Our target is the antibiotic-recognition domain of a TipAS protein from Mycobacteriaceae, a mostly helical domain from a family known for binding thiopeptide antibiotics. Its sequence, which may be one domain of a longer protein, is: MLRLLRDGVAADDPETFAVLDDDLALQRKLWSPDKASYIALAEALQEPSDLRSHYDAQDPRLAGYLREAMLAYANTRMQ

The site we are aiming at is largely helical and largely greasy. Leu41, Ala44, Leu45, Leu51 and Tyr55 form a nonpolar patch, with Ala40 and Ser37 nearby and Leu66 and Met70 also within the site. Trp31 sits in a loop and offers a broad aromatic surface. Charge is sparse: Asp23, Lys29 and Asp50.

The binder is an antibody Fv, a heavy and a light variable domain, and we number each chain straight through from its first residue. The starting design is: VH: EVQLVESGGGLVQPGGSLRLSCAASGFSIEFLFMHWVRQAPGKGLEWVAVIYPLDGKTAYADSVKGRFTISADTSKNTAYLQMNSLRAEDTAVYYCARNNFGFPGILAYWGQGTLVTVSS VL: DIQMTQSPSSLSASVGDRVTITCRASQDIDYMLAWYQQKPGKAPKLLIYSASTLQSGVPSRFSGSGSGTDFTLTISSLQPEDFATYYCQQGDEYPLTFGQGTKVEIK

Computed backbone of the complex, before any changes:
């Protein structure tokens, strides 16, 4: 995801969706979210937390970019 | 600042029950996978159970399925392990652990553990 | 269930030695492998996740490699505080499973 952000790829681009597909496929054995749960997680990323700090350390734009990608993905690919 | 504090361990007879608590601070448990892992004296680590409070989904090791129930109270930021029909082989230190974000099965933060002894 | 097999079960080493511990999964777990350090009377501490990613605050002398079924933890120059038991753990599917542990002792 960080590379796509730095390359200027739009958050709703098929490339960001492919990364989210891969992440969800790896997690599917342990967690398979519904649309509402995925949106809730995307919004929770914006709150001050260890998770937010993890993304901020890589690039201050990354948490917001990830939120936008997850929302676009949930609204177009999830039930 | 992330802390997990287990409590509720003690001595109990076979067939008895015990409820463990895992009080969390420095983060909200709602969006994190909360696990219980146990370690019998002098033995290795055994995963016991998980809850994801966001959607309430759980999973259990076969050795405890039907006897143990994991739950969470997000208003108290606390996870619980209800242990029923206890057996001698359930004797262990019980650790509460939290995942690393994006990695449900990776146990990034651990409490100090609470000892459960099942003996007649 | 995925069985995790560590080798060796124990080893003796001196400060400054390179230490290598291996872990084999009974099926392909991709990169869903973590390494933990545990000292007597303490909780386990996460060292490595996703096979090779160093957890924040862990010294750079620790490294992990591998994917699929074969994984390695390396300590490049053993320090006095590194004498402990090390566990690998798969995070690919439930039940989560650990290796039996490797005890690293002072020579």
């Amino acid at each position: 995801m960080l590379r796509l952000l730095r390359d200027g790829v739009a958050a709703d681009d098929p490339e960001t969706f492919a990364v989210l597909d891969d992440d969800l496929a790896l997690q599917r054995k342990l967690w398979s979210p519904d649309k509402a749960s995925y949106i809730a997680l995307a919004e929770a990323l914006q709150e001050p937390s260890d998770l937010r700090s993890h993304y901020d350390a890589q690039d201050p734009r990354l948490a917001g970019y990830l939120r936008e990608a997850m929302l676009a993905y949930a609204n177009t690919r999830m039930q | 600042e992330v802390q997990l504090v287990e409590s509720g361990g003690g001595l109990v007879q076979p067939g008895g029950s015990l409820r463990l608590s895992c009080a969390a601070s420095g983060f909200s448990i709602e969006f994190l996978f909360m696990h219980w892992v146990r370690q019998a004296p002098g033995k290795g680590l055994e995963w016991v159970a998980v809850i994801y409070p966001l959607d309430g989904k759980t999973a259990y090791a076969d050795s405890v399925k039907g006897r143990f129930t994991i739950s969470a109270d997000t208003s108290k930021n606390t996870a619980y392990l209800q242990m029923n029909s206890l057996r001698a082989e359930d004797t262990a230190v019980y650790y509460c652990a939290r995942n690393n974000f994006g990695f449900p099965g990776i146990l990034a933060y651990w409490g100090q553990g609470t000892l459960v002894t099942v003996s007649s | 269930d995925i069985q995790m097999t560590q080798s060796p079960s124990s080893l003796s080493a001196s400060v400054g030695d390179r230490v290598t511990i291996t872990c084999r999964a009974s099926q392909d777990i991709d990169y869903m492998l973590a390494w933990y350090q545990q000292k007597p009377g303490k909780a386990p501490k996460l060292l490595i996740y996703s096979a090779s990613t160093l957890q924040s605050g862990v010294p750079s002398r620790f490294s992990g490699s591998g994917s699929g079924t074969d994984f390695t933890l390396t300590i490049s120059s053993l320090q006095p505080e590194d004498f402990a038991t090390y566990y690998c753990q798969q995070g690919d599917e439930y039940p989560l499973t650990f290796g039996q542990g490797t005890k690293v002792e002072i020579k």

In this design, heavy Phe33 and Tyr52 lie against target Trp31, heavy Arg98 forms a salt bridge with Asp50, and light Asp92 and Glu93 both pair with Lys29. Nothing here has been tested at the bench: the structures are computed, and so is every effect on binding. In each round we change the best design so far, which we call the template.

Round 1 takes heavy Tyr52Phe, in CDR-H2. Assuming the binder acquires this mutation, the complex with the target is predicted to be more stable, so Phe52 enters the template. Tyr52 rests on target Trp31, and Phe52 does the same. The only thing removed is a hydroxyl, and our inference is that this polar group earns little against an aromatic neighbor. Heavy Phe31 also picks up Leu41, while light Tyr94 loses its hydrogen bond to the backbone of Leu30.

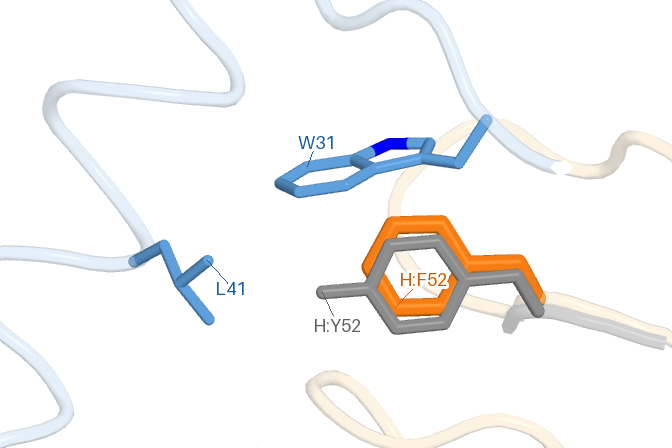
Heavy Tyr52Phe beside target Trp31 and Leu41, with the old side chain in gray, the new one in orange and the target's residues in blue. In every panel, a dashed line is a polar contact in that particular model; the text counts only contacts that most of the models share.

Round 2 moves to CDR-L1 with light Tyr31Met. The complex formed by the target and this variant is likely no different from the one with the template, which stays as it is. Tyr31 touches target Leu26 at the edge of the site; Met31 has no lasting contact with the target. Since losing the contact costs nothing in the prediction, it probably contributes little.

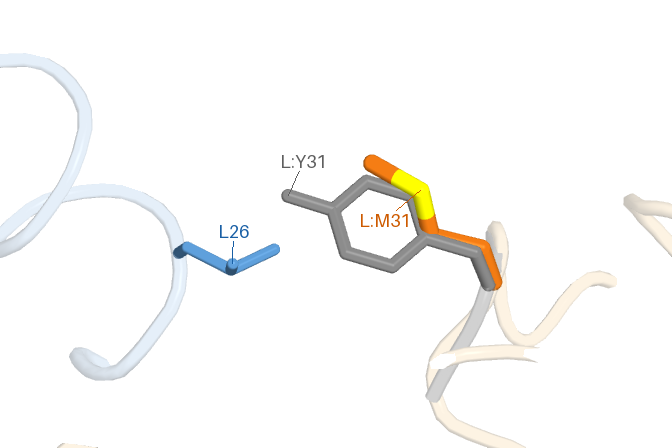
Light Tyr31Met near target Leu26.

Round 3 is heavy Phe101Asn, in CDR-H3. With the mutation introduced, the predicted affinity of the binder for the target falls, and the template is kept. Phe101 lies in the nonpolar patch, against Leu41, Leu51 and Tyr55. Asn101 keeps only Leu51 and adds a hydrogen bond to the backbone of Asp50. A small polar side chain is probably a poor replacement for a large aromatic one here, and the new hydrogen bond does not make up the difference.

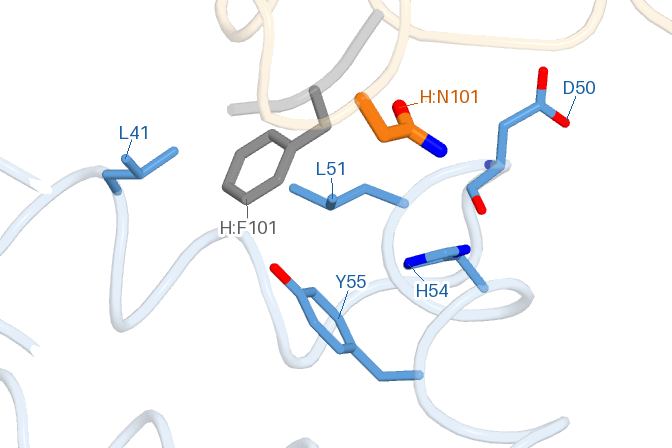
Heavy Phe101Asn among target Leu41, Asp50, Leu51, His54 and Tyr55.

Round 4 returns to CDR-L1 with light Tyr31Phe. In annotation form: light Tyr31Phe, probably a neutral change by the model's reckoning. The template stands. Phe31 still touches Leu26, just as Tyr31 does, so the hydroxyl seems to matter little. Taken with the methionine result, this suggests a tolerant position.

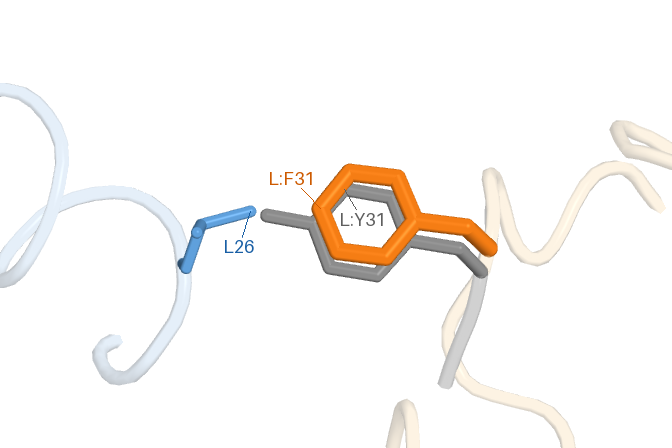
Light Tyr31Phe near target Leu26.

Round 5 combines two mutations, heavy Gly105Arg in CDR-H3 and light Asp30Ser in CDR-L1. For the double variant, the predicted binding affinity declines steeply, and neither mutation is carried forward. Gly105 comes only marginally near target Leu30, and Asp30 only marginally near Leu26. The model cannot place either replacement with confidence. Swapping the smallest residue for a long, charged one could well disturb the loop, but the pair is never split, so we cannot assign the blame.

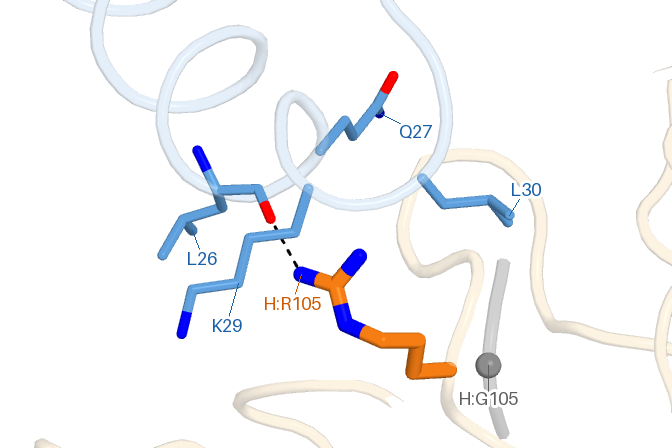
Heavy Gly105Arg near target Leu26, Gln27, Lys29 and Leu30.

Round 6 is heavy Asp55Ala, in CDR-H2. This mutation is likely, relative to the template, beneficial for binding the target, and by a large predicted margin. Ala55 joins the template. In the starting design Asp55 hydrogen-bonds to target Trp31, but in the current template it is merely close to Trp31 and Ser37. Ala55 settles against Trp31. We infer that a small nonpolar side chain suits this surface better than a charged one. Nearby, heavy Leu54 reaches Leu41, and light Tyr94 regains its hydrogen bond to the backbone of Leu30. Light Glu93 loses Lys29, evidently an affordable loss.

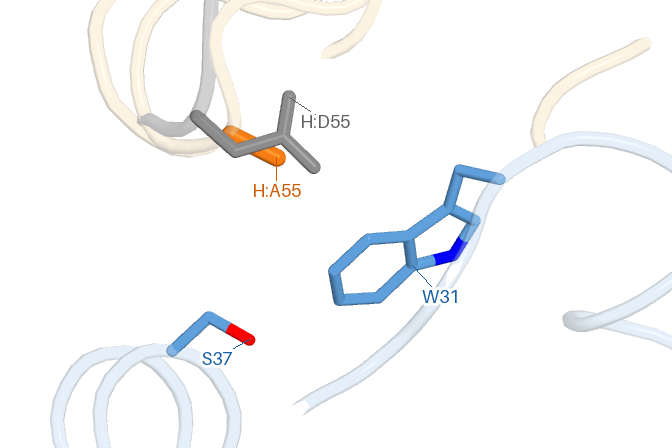
Heavy Asp55Ala beside target Trp31 and Ser37.

Round 7 is heavy Phe103Lys, in CDR-H3. Assuming the binder acquires it, the complex is predicted to be far less stable, so Phe103 stays. Neither Phe103 nor Lys103 has a steady contact with the target. Elsewhere, light Glu93 recovers its salt bridge with Lys29 and light Tyr94 again loses its hydrogen bond to Leu30. These shifts do not account for so large a drop.

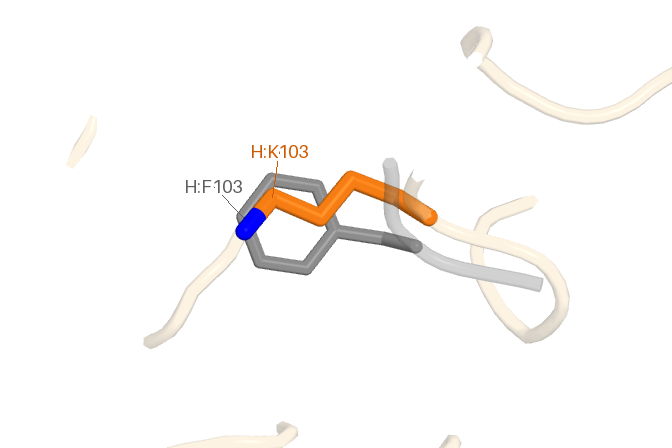
Heavy Phe103Lys, with no target residue close enough to be drawn.

Round 8 pairs that same heavy Phe103Lys with heavy Gly102Leu, its neighbor in CDR-H3. The complex formed by the target and the double variant is likely tighter than with the template, and both mutations are carried forward. Gly102 offers target Gln27 a hydrogen bond from its backbone; Leu102 gives that up and covers Leu41 and Met70 instead. Lys103 now forms a salt bridge with Asp23. Heavy Leu32 gains Leu51, and heavy Phe101 gains Leu41 and Ala44. Because Lys103 alone is predicted to be harmful, the lysine appears to depend on its leucine neighbor. Leu102 is never tried alone, so its separate worth is unknown.

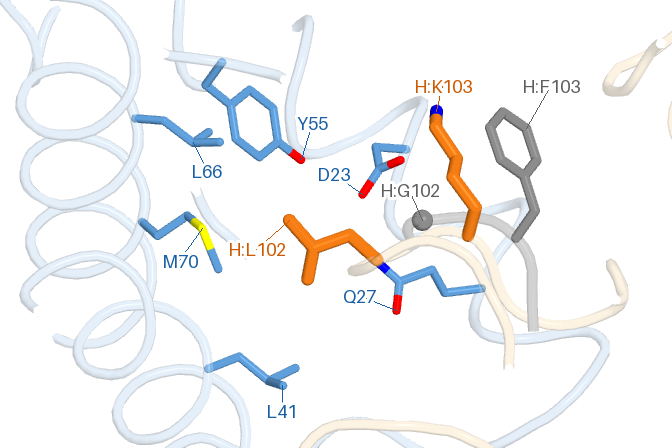
Heavy Gly102Leu and Phe103Lys near target Asp23, Gln27, Leu41, Tyr55, Leu66 and Met70.

Round 9 is heavy Ile106Leu, also in CDR-H3. With it introduced, the predicted affinity falls, and Ile106 is retained. Neither side chain touches the target steadily, so any effect must be indirect. Heavy Phe31 loses Ala40 and Leu41, and heavy Leu32 loses Leu51, while heavy Tyr109 gains a hydrogen bond to Asp50. Perhaps the altered loop support costs more nonpolar contact than it returns.

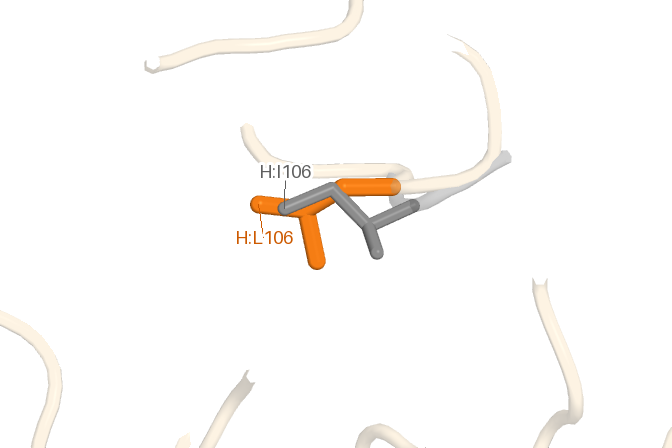
Heavy Ile106Leu, with no target residue close enough to be drawn.

Round 10 keeps heavy Ile106Leu and adds heavy Leu32Phe, in CDR-H1. In annotation form: the pair is probably a neutral change, as predicted, and the template does not move. Leu32 rests on target Leu51, whereas Phe32 only comes near it. Since Ile106Leu alone is predicted to hurt, Phe32 seems to offset that loss in this setting. The contacts do not show clearly how, and Phe32 is not tested by itself.

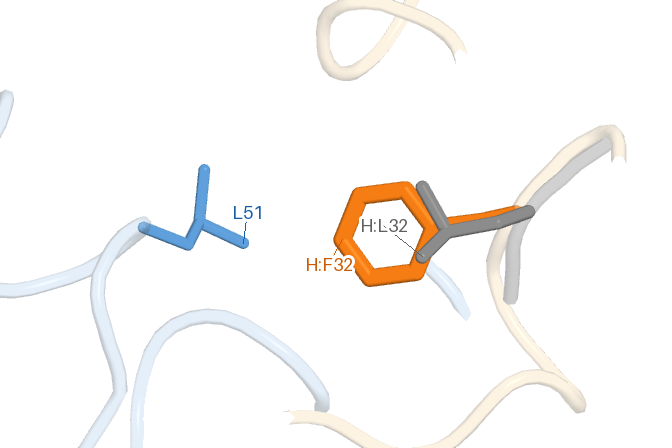
Heavy Leu32Phe near target Leu51.

Round 11 joins heavy Phe31Tyr in CDR-H1 to heavy Ala55Gly in CDR-H2. For this variant, the predicted binding affinity declines sharply, and the template is unchanged. Phe31 covers Ala40, Leu41 and Ala44; Tyr31 keeps only Ala44. Ala55 lies against Trp31, while Gly55 has no side chain to do so. Less nonpolar contact is a plausible cause, though the two mutations cannot be separated.

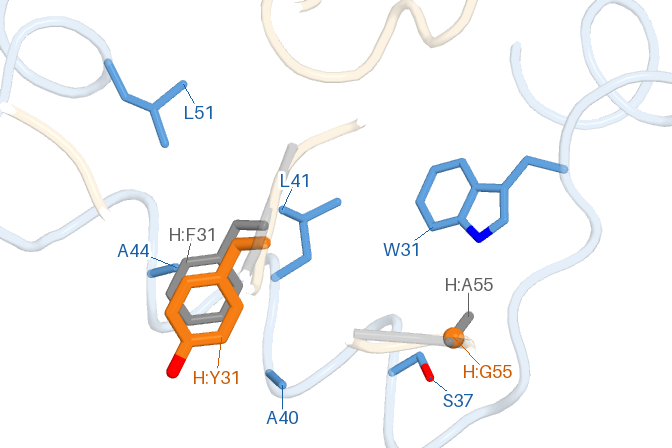
Heavy Phe31Tyr and Ala55Gly near target Trp31, Ser37, Ala40, Leu41, Ala44 and Leu51.

Round 12 tries heavy Ala55Thr together with light Leu96Val, in CDR-L3. The pair is likely, relative to the template, strongly detrimental to binding the target, so neither is adopted. Thr55 is larger and more polar than Ala55 and hardly meets Trp31. Light residue 96 lacks steady target contact before and after. Suspicion falls on Thr55, but the pairing leaves that unproven.

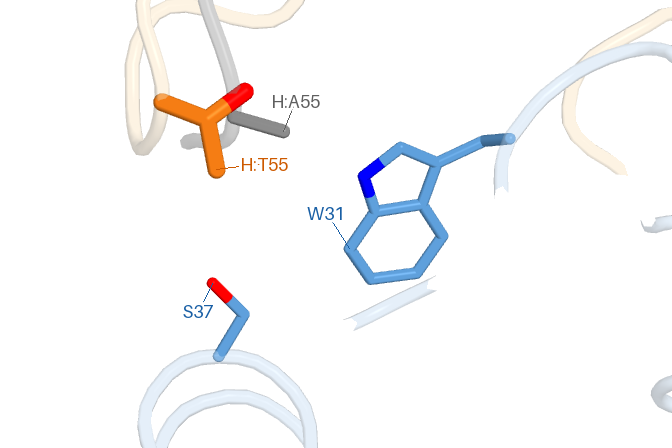
Heavy Ala55Thr near target Trp31 and Ser37.

Round 13 is heavy Phe33Ile, in CDR-H1. Assuming the binder acquires it, the complex is predicted to be far less stable, and Phe33 stays. Phe33 lies against Trp31; Ile33 finds no steady contact at all. An aromatic side chain probably suits this tryptophan better than a smaller, branched one.

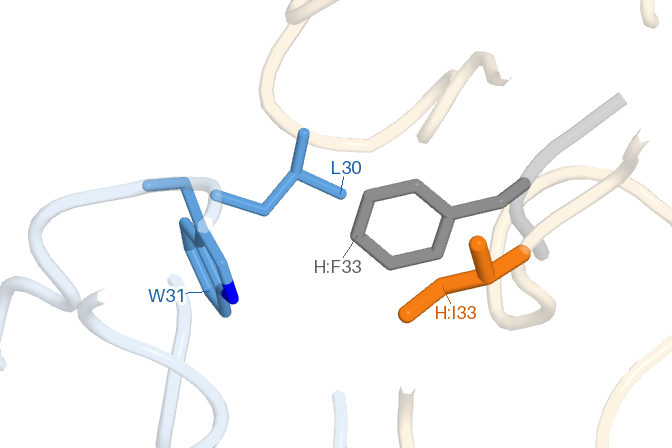
Heavy Phe33Ile near target Leu30 and Trp31.

Round 14 combines heavy Phe101Leu with light Tyr49Arg, a framework position. The complex formed with this variant is likely much looser than with the template, which is kept. Phe101 now touches Leu41, Ala44, Leu45, Leu51 and Tyr55, but Leu101 keeps only Leu45 and Leu51. Arg49 gains a hydrogen bond to target His54. Leucine is nonpolar but smaller than phenylalanine, so lost coverage is a likely contributor, with arginine's share unknown.

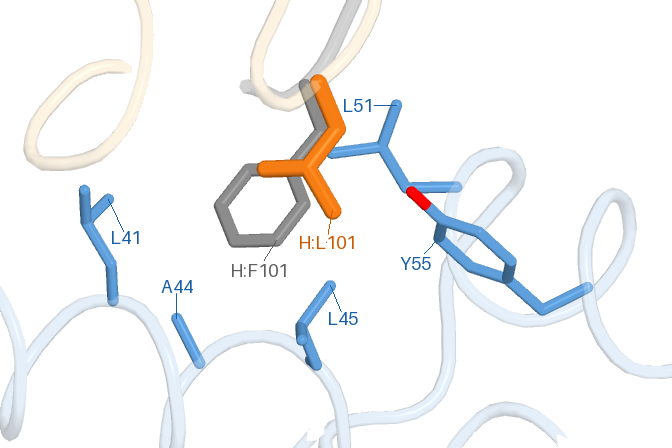
Heavy Phe101Leu near target Leu41, Ala44, Leu45, Leu51 and Tyr55.

Round 15 is heavy Pro104Phe, in CDR-H3. With it introduced, the predicted affinity falls a long way, and Pro104 remains. Pro104 touches Gln27 and Leu30; Phe104, though bigger, keeps only Gln27. Light Tyr31 and Met32 both lose Leu26. The bulkier ring probably fits poorly between the target and its neighbors.

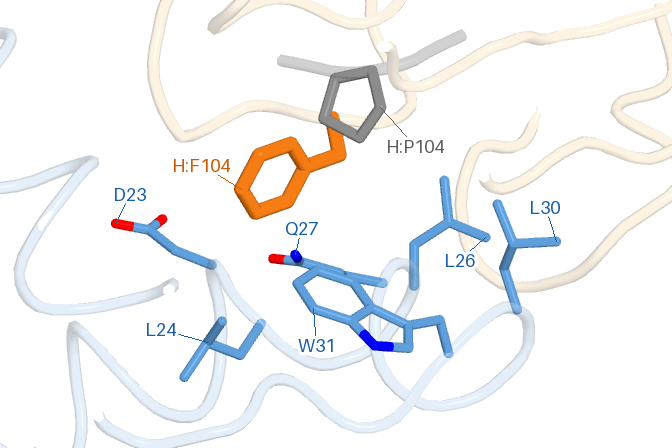
Heavy Pro104Phe near target Asp23, Leu24, Leu26, Gln27, Leu30 and Trp31.

Round 16 is light Tyr94Leu, in CDR-L3. In annotation form: probably a much worse binder, by prediction, so Tyr94 is kept. Leu94 still rests on Leu30 but cannot make Tyr94's hydrogen bond to that residue's backbone. Losing this polar contact is a reasonable part of the explanation, alongside contacts lost by heavy Leu32, Phe101 and Leu102.

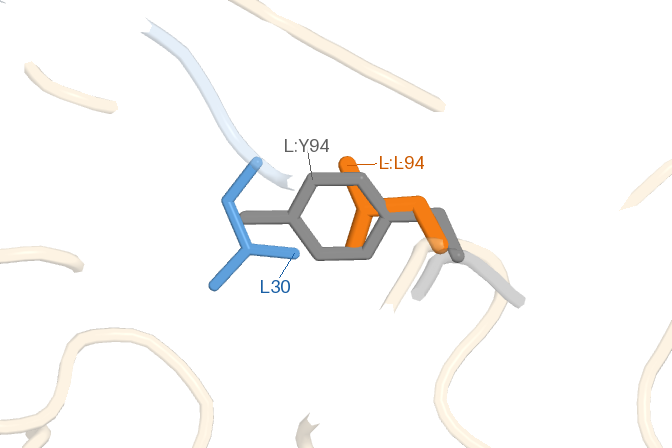
Light Tyr94Leu near target Leu30.

Round 17 is light Asp92Leu, also in CDR-L3. For this variant, the predicted binding affinity declines severely, and Asp92 stays. Asp92 forms a salt bridge with target Lys29. Leu92 carries no charge and makes only marginal contact with Leu26, Lys29 and Leu30. The lost charge pairing is the likeliest reason.

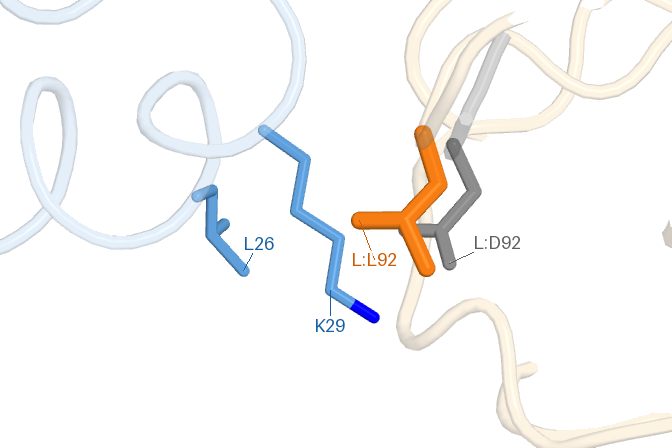
Light Asp92Leu near target Leu26 and Lys29.

The best design overall is therefore the one from round 8, carrying heavy Tyr52Phe, Asp55Ala, Gly102Leu and Phe103Lys. It is predicted to bind far better than the starting design. Its sequence is: VH: EVQLVESGGGLVQPGGSLRLSCAASGFSIEFLFMHWVRQAPGKGLEWVAVIFPLAGKTAYADSVKGRFTISADTSKNTAYLQMNSLRAEDTAVYYCARNNFLKPGILAYWGQGTLVTVSS VL: DIQMTQSPSSLSASVGDRVTITCRASQDIDYMLAWYQQKPGKAPKLLIYSASTLQSGVPSRFSGSGSGTDFTLTISSLQPEDFATYYCQQGDEYPLTFGQGTKVEIK

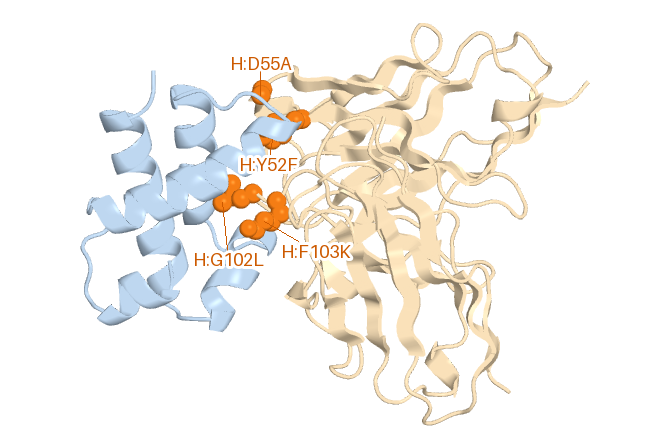
The whole final complex, target in pale blue and binder in pale orange, with the side chains that differ from the start shown as orange spheres.

What, then, does this target want from a binder? The predictions favor nonpolar side chains over most of the site. Trp31 calls for aromatic residues at heavy 33 and 52, with a small alanine at heavy 55; aspartate there is predicted to be clearly worse, and glycine and threonine look poor, though each was tried only with a partner. The helical patch around Leu41, Leu51 and Tyr55 favors a phenylalanine at heavy 101, since asparagine is predicted to weaken binding and leucine does so in company. Heavy Phe31 covers the same patch, but its tyrosine variant was never isolated.

Charge pays where it has a partner: light Asp92 with Lys29, and heavy Lys103 with Asp23, the latter only alongside Leu102. Heavy Arg98 pairs with Asp50 but was never varied. Light Tyr94 is best kept for both its contact and its hydrogen bond, and heavy Pro104 should not be enlarged to phenylalanine. Light 31 is forgiving. Finally, treat heavy 106 with care: a residue that never touches the target can still change the predicted result.